Side-chain changes in a minibinder against beta-crystallin B2

The surface of beta-crystallin B2 that the binder covered consisted mostly of loops, with small contributions from a helix and a strand. It offered tyrosine, proline and histidine rings, interspersed with arginines and neutral polar side chains.

Target sequence: MASEHQMPASKQQPASPNIAIFEQENFQGRCHELSGACPNLKDAGVDKVGSILVHSGPWVGYEQASCKGEQFVFEKGEYPRWDSWTNSRRSDSITSLRPIKVVRAPRQPLPTRQTKDSQEHKIVLYENPSFTGKKIEIIDDDVPSFHAHGYQEKVSSVRVQSGTWVGYQYPGYRGYQYLFEKGDYKDSSEFGAQHPQIQSVRRIRDMQWHQRGAYHPSN

Starting minibinder, 91 residues: GVDISEVDLDMDVDEVEELFEREFGGRYSEEEKFLFVNVFFKILVYIEHLSEEKFEELLRDYPQLPEEVREFLRRIYRQLKRAYRERRRRQ

The two are predicted to dock like this:
């Protein structure tokens, strides 16, 4: 599982994004490496996506070409089969890929450092387009259920003040995944949602992903 | 109909959606299905501490759900709680 990537981690420099795509499960078959966006994997000679190894990232894959369709978030680590990157065990087609923009200062324990930042890791999700209607402001890094915070409305616009976030269709980080990078998403089409349904959200960490799957800690 | 014993703690979204479709045969809209799946996964998020009383409070937050669906969710809640207690006992 956690294989040695043979890249020493003792001295870090900002590495270019690097992802390896294997045409078969369990890192078998033809391997294709990418270091930048690929708007159409088939045009790049990738016949099938069977497994994925993220050497440095994070990355987002899309069902369709040109970064359209269902989204799949990939953080550094191993994805040996399609069900390791989907939360609904739906179709595993990936046709485009790009690096996720993570523009962050090094993560620090907020209450114990003199570093005070106006750059709290904050995302605000709004019921209606153009940042109107009821809203939920996320102060914590992860919210497994919007309902527990008094929010049951749809989400039609999103404002990311700091951090990079993944919204999920259902509680418990289940269902469709929607990537939110720093900036504004004035309506659901701007974050690729056919229907404005988001009920959980978590923040992408630049070093670690949760063990296997996006949901259960023990996985 | 659905045999409730097939409901377990590890179901994914597709399986839960299938559960709904098999129980109700397409009689309800995508909105009712969305709400059902939403409640299903809320049960799982809070399973450790979700008493029957608190689960009923949760259901009252979904007055738009048909009573038939609410009854199915009650059966699901009981099954998931039982499965959770069994899993904990084995650990």
């Amino acid at each position: 599982m956690a294989s040695e990537h043979q890249m020493p981690a003792s001295k870090q420099q900002p590495a270019s994004p690097n992802i390896a795509i294997f045409e078969q499960e369990n890192f078998q078959g033809r391997c294709h490496e990418l270091s930048g966006a690929c708007p159409n994997l088939k045009d790049a000679g990738v016949d099938k996506v069977g497994s994925i190894l993220v050497h440095s990232g994070p990355w987002v894959g899309y069902e369709q070409a040109s970064c359209k369709g269902e989204q799949f978030v990939f953080e550094k680590g191993e994805y040996p089969r399609w069900d390791s990157w989907t939360n609904s065990r739906r179709s595993d087609s990936i046709t485009s890929l790009r690096p996720i923009k993570v523009v962050r200062a090094p993560r620090q324990p907020l209450p114990t450092r003199q570093t005070k930042d106006s750059q709290e890791h904050k995302i605000v999700l709004y019921e209606n387009p153009s940042f109107t209607g009821k809203k939920i402001e996320i102060i914590d890094d992860d919210v497994p259920s919007f309902h527990a915070h008094g929010y049951q409305e749809k989400v039609s616009s999103v404002r990311v003040q700091s951090g990079t976030w993944v919204g999920y269709q259902y509680p418990g980080y289940r269902g469709y995944q929607y990537l939110f990078e720093k900036g504004d998403y004035k309506d659901s089409s701007e974050f690729g949602a056919q229907h404005p349904q988001i009920q959980s959200v978590r923040r992408i960490r630049d070093m670690q992903w949760h063990q296997r799957g996006a949901y259960h800690p023990s996985n | 109909g659905v045999d409730i014993s097939e409901v377990d703690l590890d179901m994914d979204v597709d399986e839960v959606e299938e559960l709904f479709e098999r129980e109700f045969g397409g009689r309800y809209s995508e909105e009712e299905k969305f709400l059902f799946v939403n409640v299903f996964f809320k049960i799982l998020v809070y399973i450790e501490h979700l008493s029957e009383e608190k689960f009923e409070e949760l259901l009252r937050d979904y007055p738009q759900l048909p009573e038939e669906v609410r009854e199915f969710l009650r059966r699901i809640y009981r099954q998931l709680k039982r499965a959770y207690r069994e899993r904990r006992r084995r650990q």

All structures and outcomes were computed, so each gain or loss in binding is a prediction and not a measurement. Every candidate was made from the best design so far and compared with it, and all changes were in the binder.

1. The first candidate combined E to D at position 17 with E to R at position 21, both in helix 1. The starting design had no reliable placement on the target, so neither glutamate had assignable contacts. The pair was predicted to be beneficial and was carried forward. Neither new residue touched the target consistently, which left the gain unexplained and attributable to neither change alone.

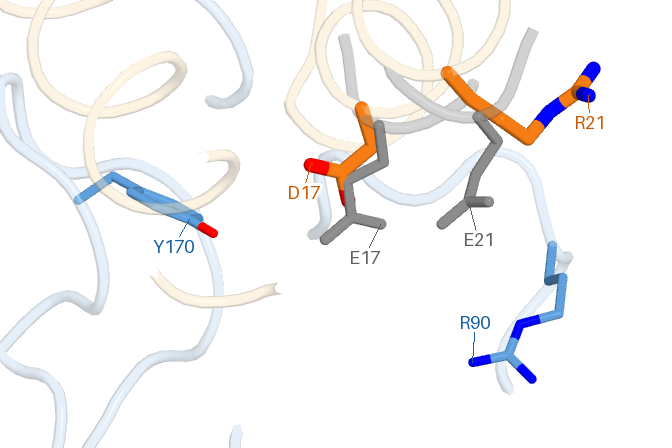
E to D at position 17 and E to R at position 21, with old side chains in gray, new ones in orange, and target R90 and Y170 in blue. These views use one predicted model apiece and draw its polar contacts as dashes; the text goes by what most predictions agree on, which may be fewer bonds.

2. In helix 2, L to Q at position 44 replaced a leucine that grazed target R174 and Y215. This candidate was expected to be a far weaker binder and was dropped. It could not be placed with confidence. Because the original contacts were so light, the polar amide may have disturbed the binder's own hydrophobic packing.

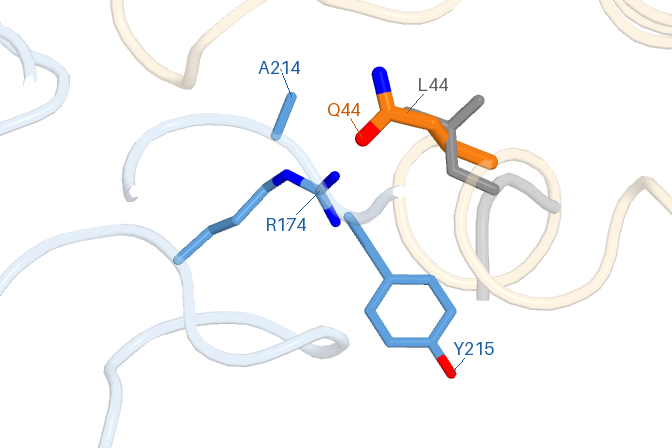
L to Q at position 44, overlaid on the earlier pose, with target R174, A214 and Y215.

3. E to Y at position 15 altered a helix 1 glutamate with no persistent target contact. Predicted affinity was lower, and E15 stayed. The binding position became uncertain, an effect that the contacts did not explain.

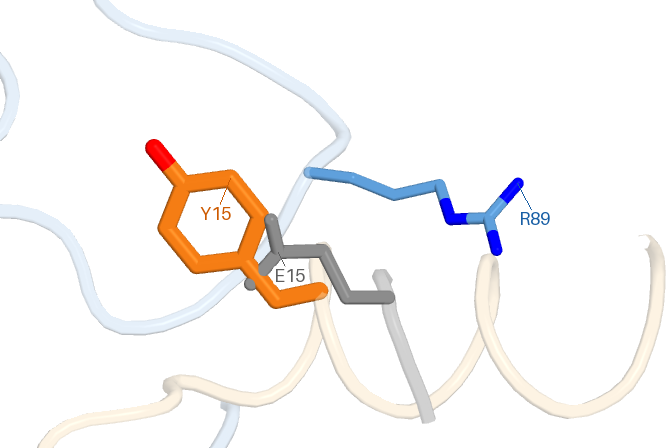
E to Y at position 15, with target R89.

4. V to N at position 13 in helix 1 was paired with V to F at position 37 in helix 2. Both valines rested on target Y170, and V13 also met target N87 and R174. By the model, the candidate was much less likely to bind, and it was discarded. No dependable pose emerged. Added polarity at 13 or added bulk at 37 could have spoiled the packing around the tyrosine.

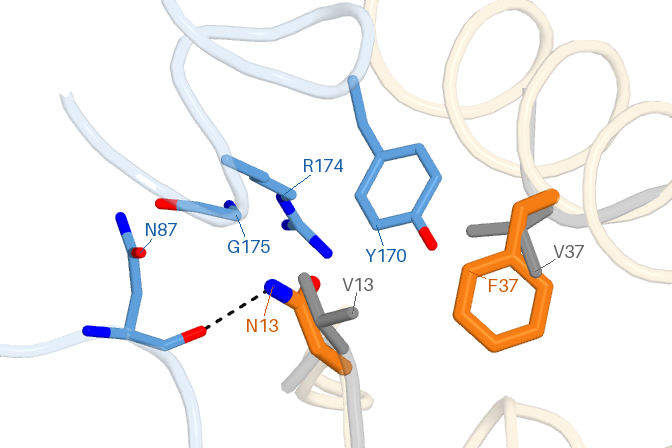
V to N at position 13 and V to F at position 37, with target N87, Y170 and R174.

5. Y to E at position 46 exchanged a helix 2 tyrosine that lightly touched target S145 and A148. The result was expected to be a stronger binder and became the best design so far. E46 kept the same faint contacts, while binder N38 gained packing against target Q199. The benefit may therefore have come indirectly, through a small adjustment in how the helix sat.

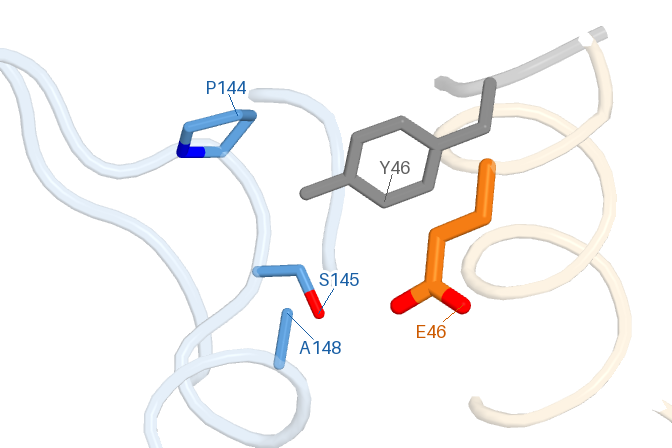
Y to E at position 46, with target P144, S145 and A148.

6. V to W at position 37 came with Y to A at loop position 62. The valine lay against target Y170, and the tyrosine skimmed target H147. Together the changes were predicted to be strongly deleterious, and neither was kept. The binder lost its defined placement. Tryptophan may have been too large, echoing the phenylalanine in candidate 4, but neither replacement of V37 was tested alone.

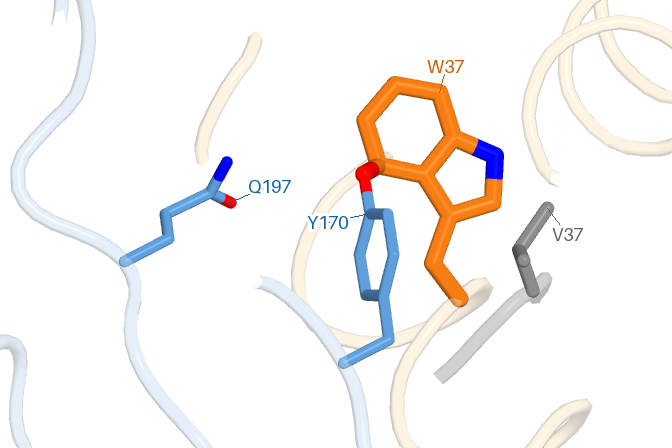
V to W at position 37, with target Y170 and Q197.

7. In helix 4, Y to H at position 84 replaced a ring that leaned on target P217. The change was predicted to be neutral, so Y84 remained. Histidine made no lasting target contact, which suggested that this piece of packing contributed little.

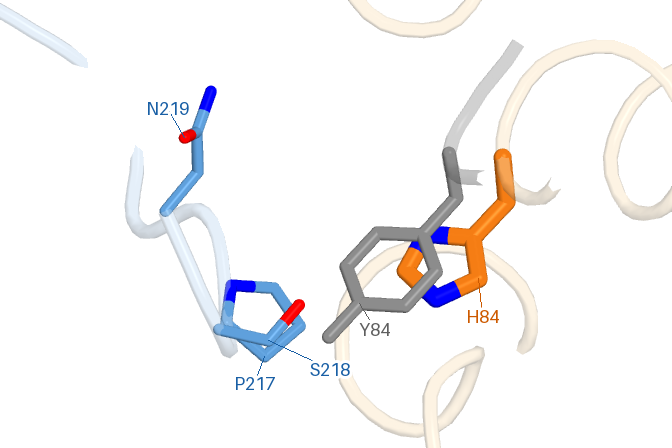
Y to H at position 84, with target P217, S218 and N219.

8. F to I at position 41 changed a helix 2 residue packed against target Y170, P171 and R174. The candidate was inferior by the score and was set aside. Isoleucine reached the same partners, but binder V13 lost its packing on target R174, and binder V45 its packing on target P144 and P171. The broad phenyl ring probably seated the surrounding interface better than a smaller, branched side chain could.

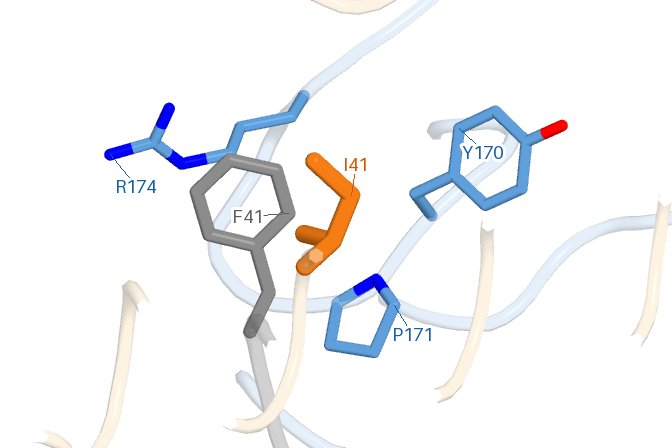
F to I at position 41, with target Y170, P171 and R174.

9. L to A at position 9 shortened a loop residue in marginal contact with target H216 and P217. Predicted affinity was essentially unchanged, and the leucine was retained. Alanine only brushed target R174, consistent with a peripheral position where size mattered little.

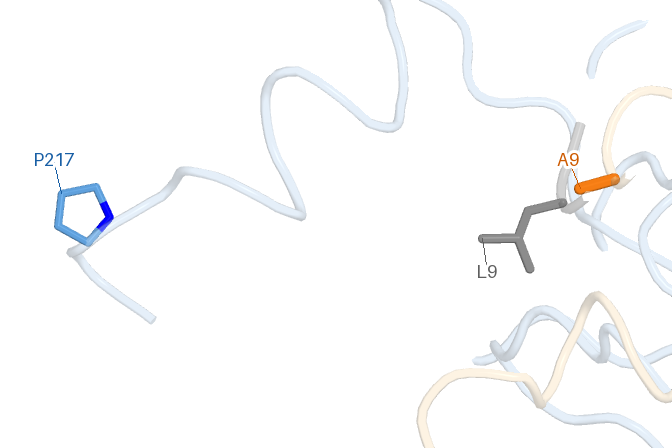
L to A at position 9, with target P217.

10. V to N at position 45 replaced a helix 2 valine nestled against target P144, P171 and Y215. A much weaker binder was expected, and the change was rejected. No convincing pose was found. These target rings offered a largely nonpolar surface, where an amide would probably shed water without gaining hydrogen bonds in return.

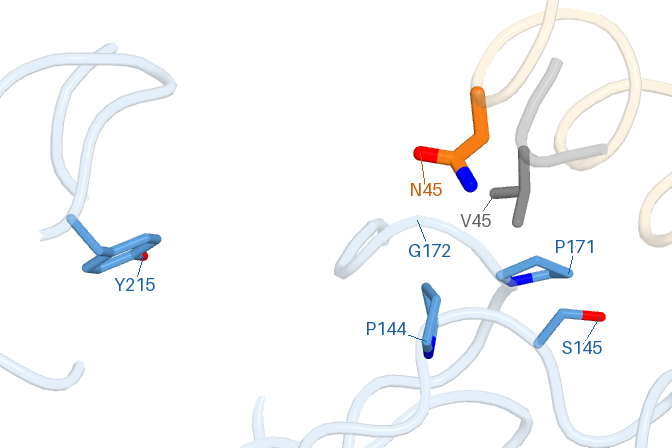
V to N at position 45, with target P144, P171 and Y215.

11. V to F at position 45 exchanged the same valine, with its proline and tyrosine contacts, for an aromatic residue. The model rated this candidate less likely to bind, so V45 stayed. The pose shifted, F45 lay against target P144 and G172, and binder D61 lost its packing on target Q152. Hydrophobicity alone seemed insufficient at a site that apparently also limited size.

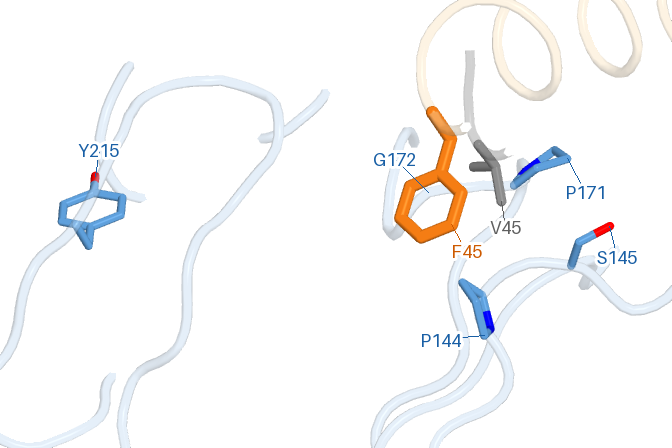
V to F at position 45, with target P144, P171, G172 and Y215.

12. F to M at position 41 was combined with R to D at position 88 in helix 4. F41 sat against target Y170, P171 and R174, and R88 against target N219. Predicted affinity was far lower, and both changes were dropped. The complex had no trustworthy arrangement. Loss of the ring was a plausible cause given candidate 8, although the charge reversal could also have been responsible.

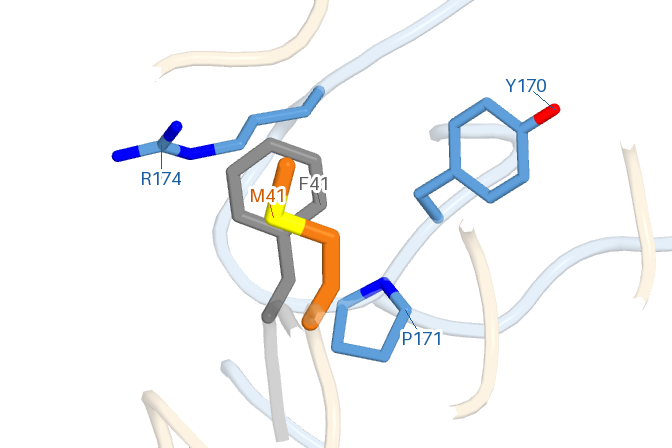
F to M at position 41, with target Y170, P171 and R174.

13. E to D at position 48 shortened a loop glutamate that just reached target S218. The candidate was comparable by the score and was not adopted. Aspartate grazed target P217 instead, apparently trading one minor contact for another.

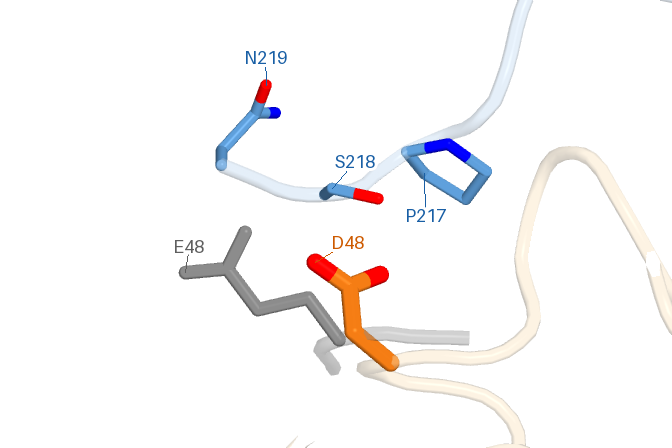
E to D at position 48, with target P217, S218 and N219.

14. E to H at position 48 put a ring in place of that glutamate, which lay at the edge of target S218. The predicted effect was neutral, and E48 was kept. Histidine packed against target P217. As at binder position 84, contact with this proline appeared to matter little.

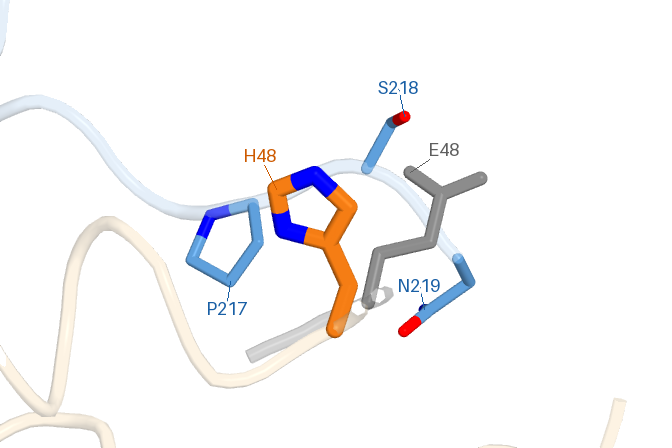
E to H at position 48, with target P217, S218 and N219.

15. N to W at position 38 in helix 2 accompanied D to N at position 61 in helix 3. N38 rested on target Q199, while D61 hydrogen-bonded to target H147 and packed against target Q152. The candidate was far inferior by the score and went no further. Its placement was unresolved. Crowding by tryptophan or loss of the carboxylate beside the histidine could each account for this.

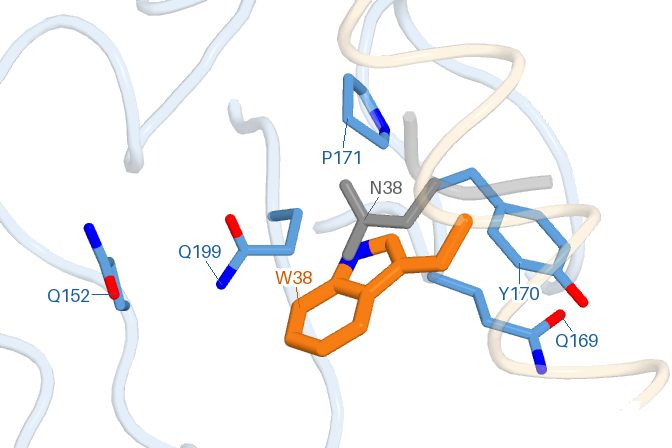
N to W at position 38, with target Q152, Y170, P171 and Q199.

16. K to E at position 42 reversed the charge of a helix 2 residue lying against target H147 and P171. This candidate was expected to be a far stronger binder and became the best design so far. E42 hydrogen-bonded to target S145 and still packed against H147. Elsewhere, binder M11 gained a backbone hydrogen bond to target R174, while binder D14 and N38 lost packing on target R89 and Q199, respectively. A carboxylate can accept a hydrogen bond from a serine hydroxyl, and it probably suited this serine and histidine patch better than lysine did.

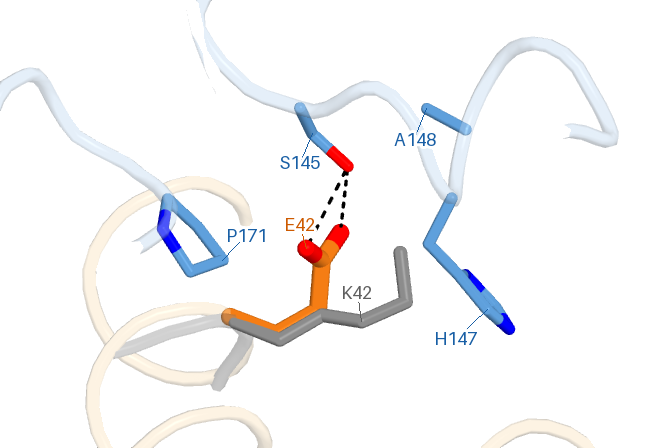
K to E at position 42, with target S145, H147 and P171.

17. V to P at position 45 replaced the valine, which now packed against target P144 and P171. The change was predicted to be highly deleterious and was discarded. Proline held no stable target contact, binder M11 lost its hydrogen bond to target R174, and binder L58 lost its packing on target H147. Lacking a backbone amide hydrogen, proline probably distorted helix 2 as well as removing the valine's fit.

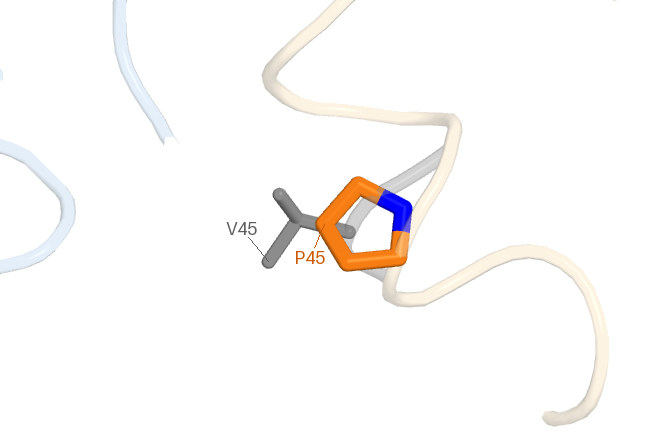
V to P at position 45, with the old binder overlaid on the new pose.

18. In helix 1, D to E at position 14 lengthened an aspartate that packed against target S88 and hydrogen-bonded both to it and to the backbone of target R89. By the model, the candidate was about as likely to bind, so D14 was retained. Glutamate packed against R89 and formed a salt bridge with it, which seemingly just offset the lost hydrogen bonds.

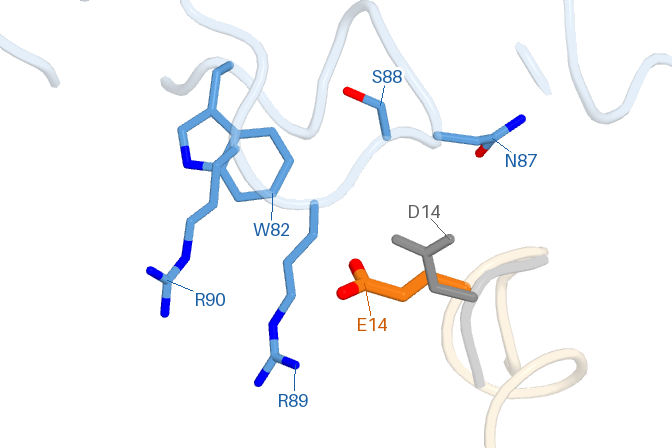
D to E at position 14, with target N87, S88, R89 and R90.

Candidate 16 was the best design overall, carrying D17, R21, E42 and E46. Its interface was predicted with confidence, and it was expected to be a far stronger binder than the starting design.

Final sequence: GVDISEVDLDMDVDEVDELFRREFGGRYSEEEKFLFVNVFFEILVEIEHLSEEKFEELLRDYPQLPEEVREFLRRIYRQLKRAYRERRRRQ

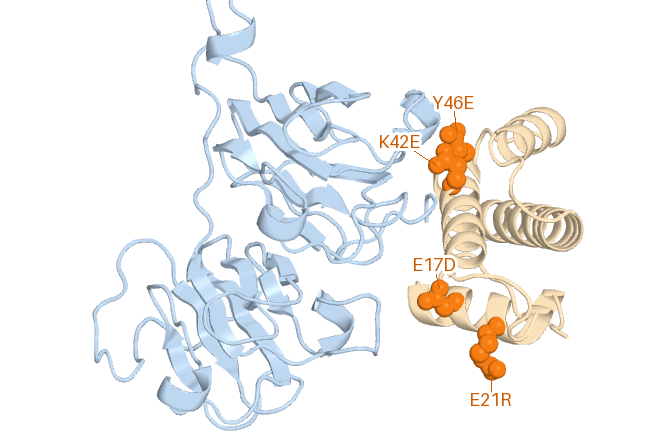
The whole final complex, with the target in pale blue, the binder in pale orange, and side chains that differ from the start as orange spheres.

Taken together, the predictions favored a binder whose helix 2 laid closely fitted nonpolar side chains on target P144, Y170, P171 and R174. They preferred an aromatic ring at binder position 41 and a compact hydrophobic residue at 45. Binder V13, V37 and N38 completed the packing around target Y170, although they were changed only in pairs with other changes. Near target S145 and H147, the predictions favored acidic side chains, above all glutamate at binder position 42, and also at 46. Binder D61 and D14 and the backbone of M11 supplied further hydrogen bonds, and position 14 accepted either acid.

Binder positions 9, 48 and 84, near the target's C-terminal end, tolerated the changes tried without predicted gain. The predictions disfavored a polar, bulky or helix-breaking residue at 45, loss of the ring at 41, glutamine at 44 and tyrosine at 15. Less certainly, they also argued against large aromatic residues at 37 and 38.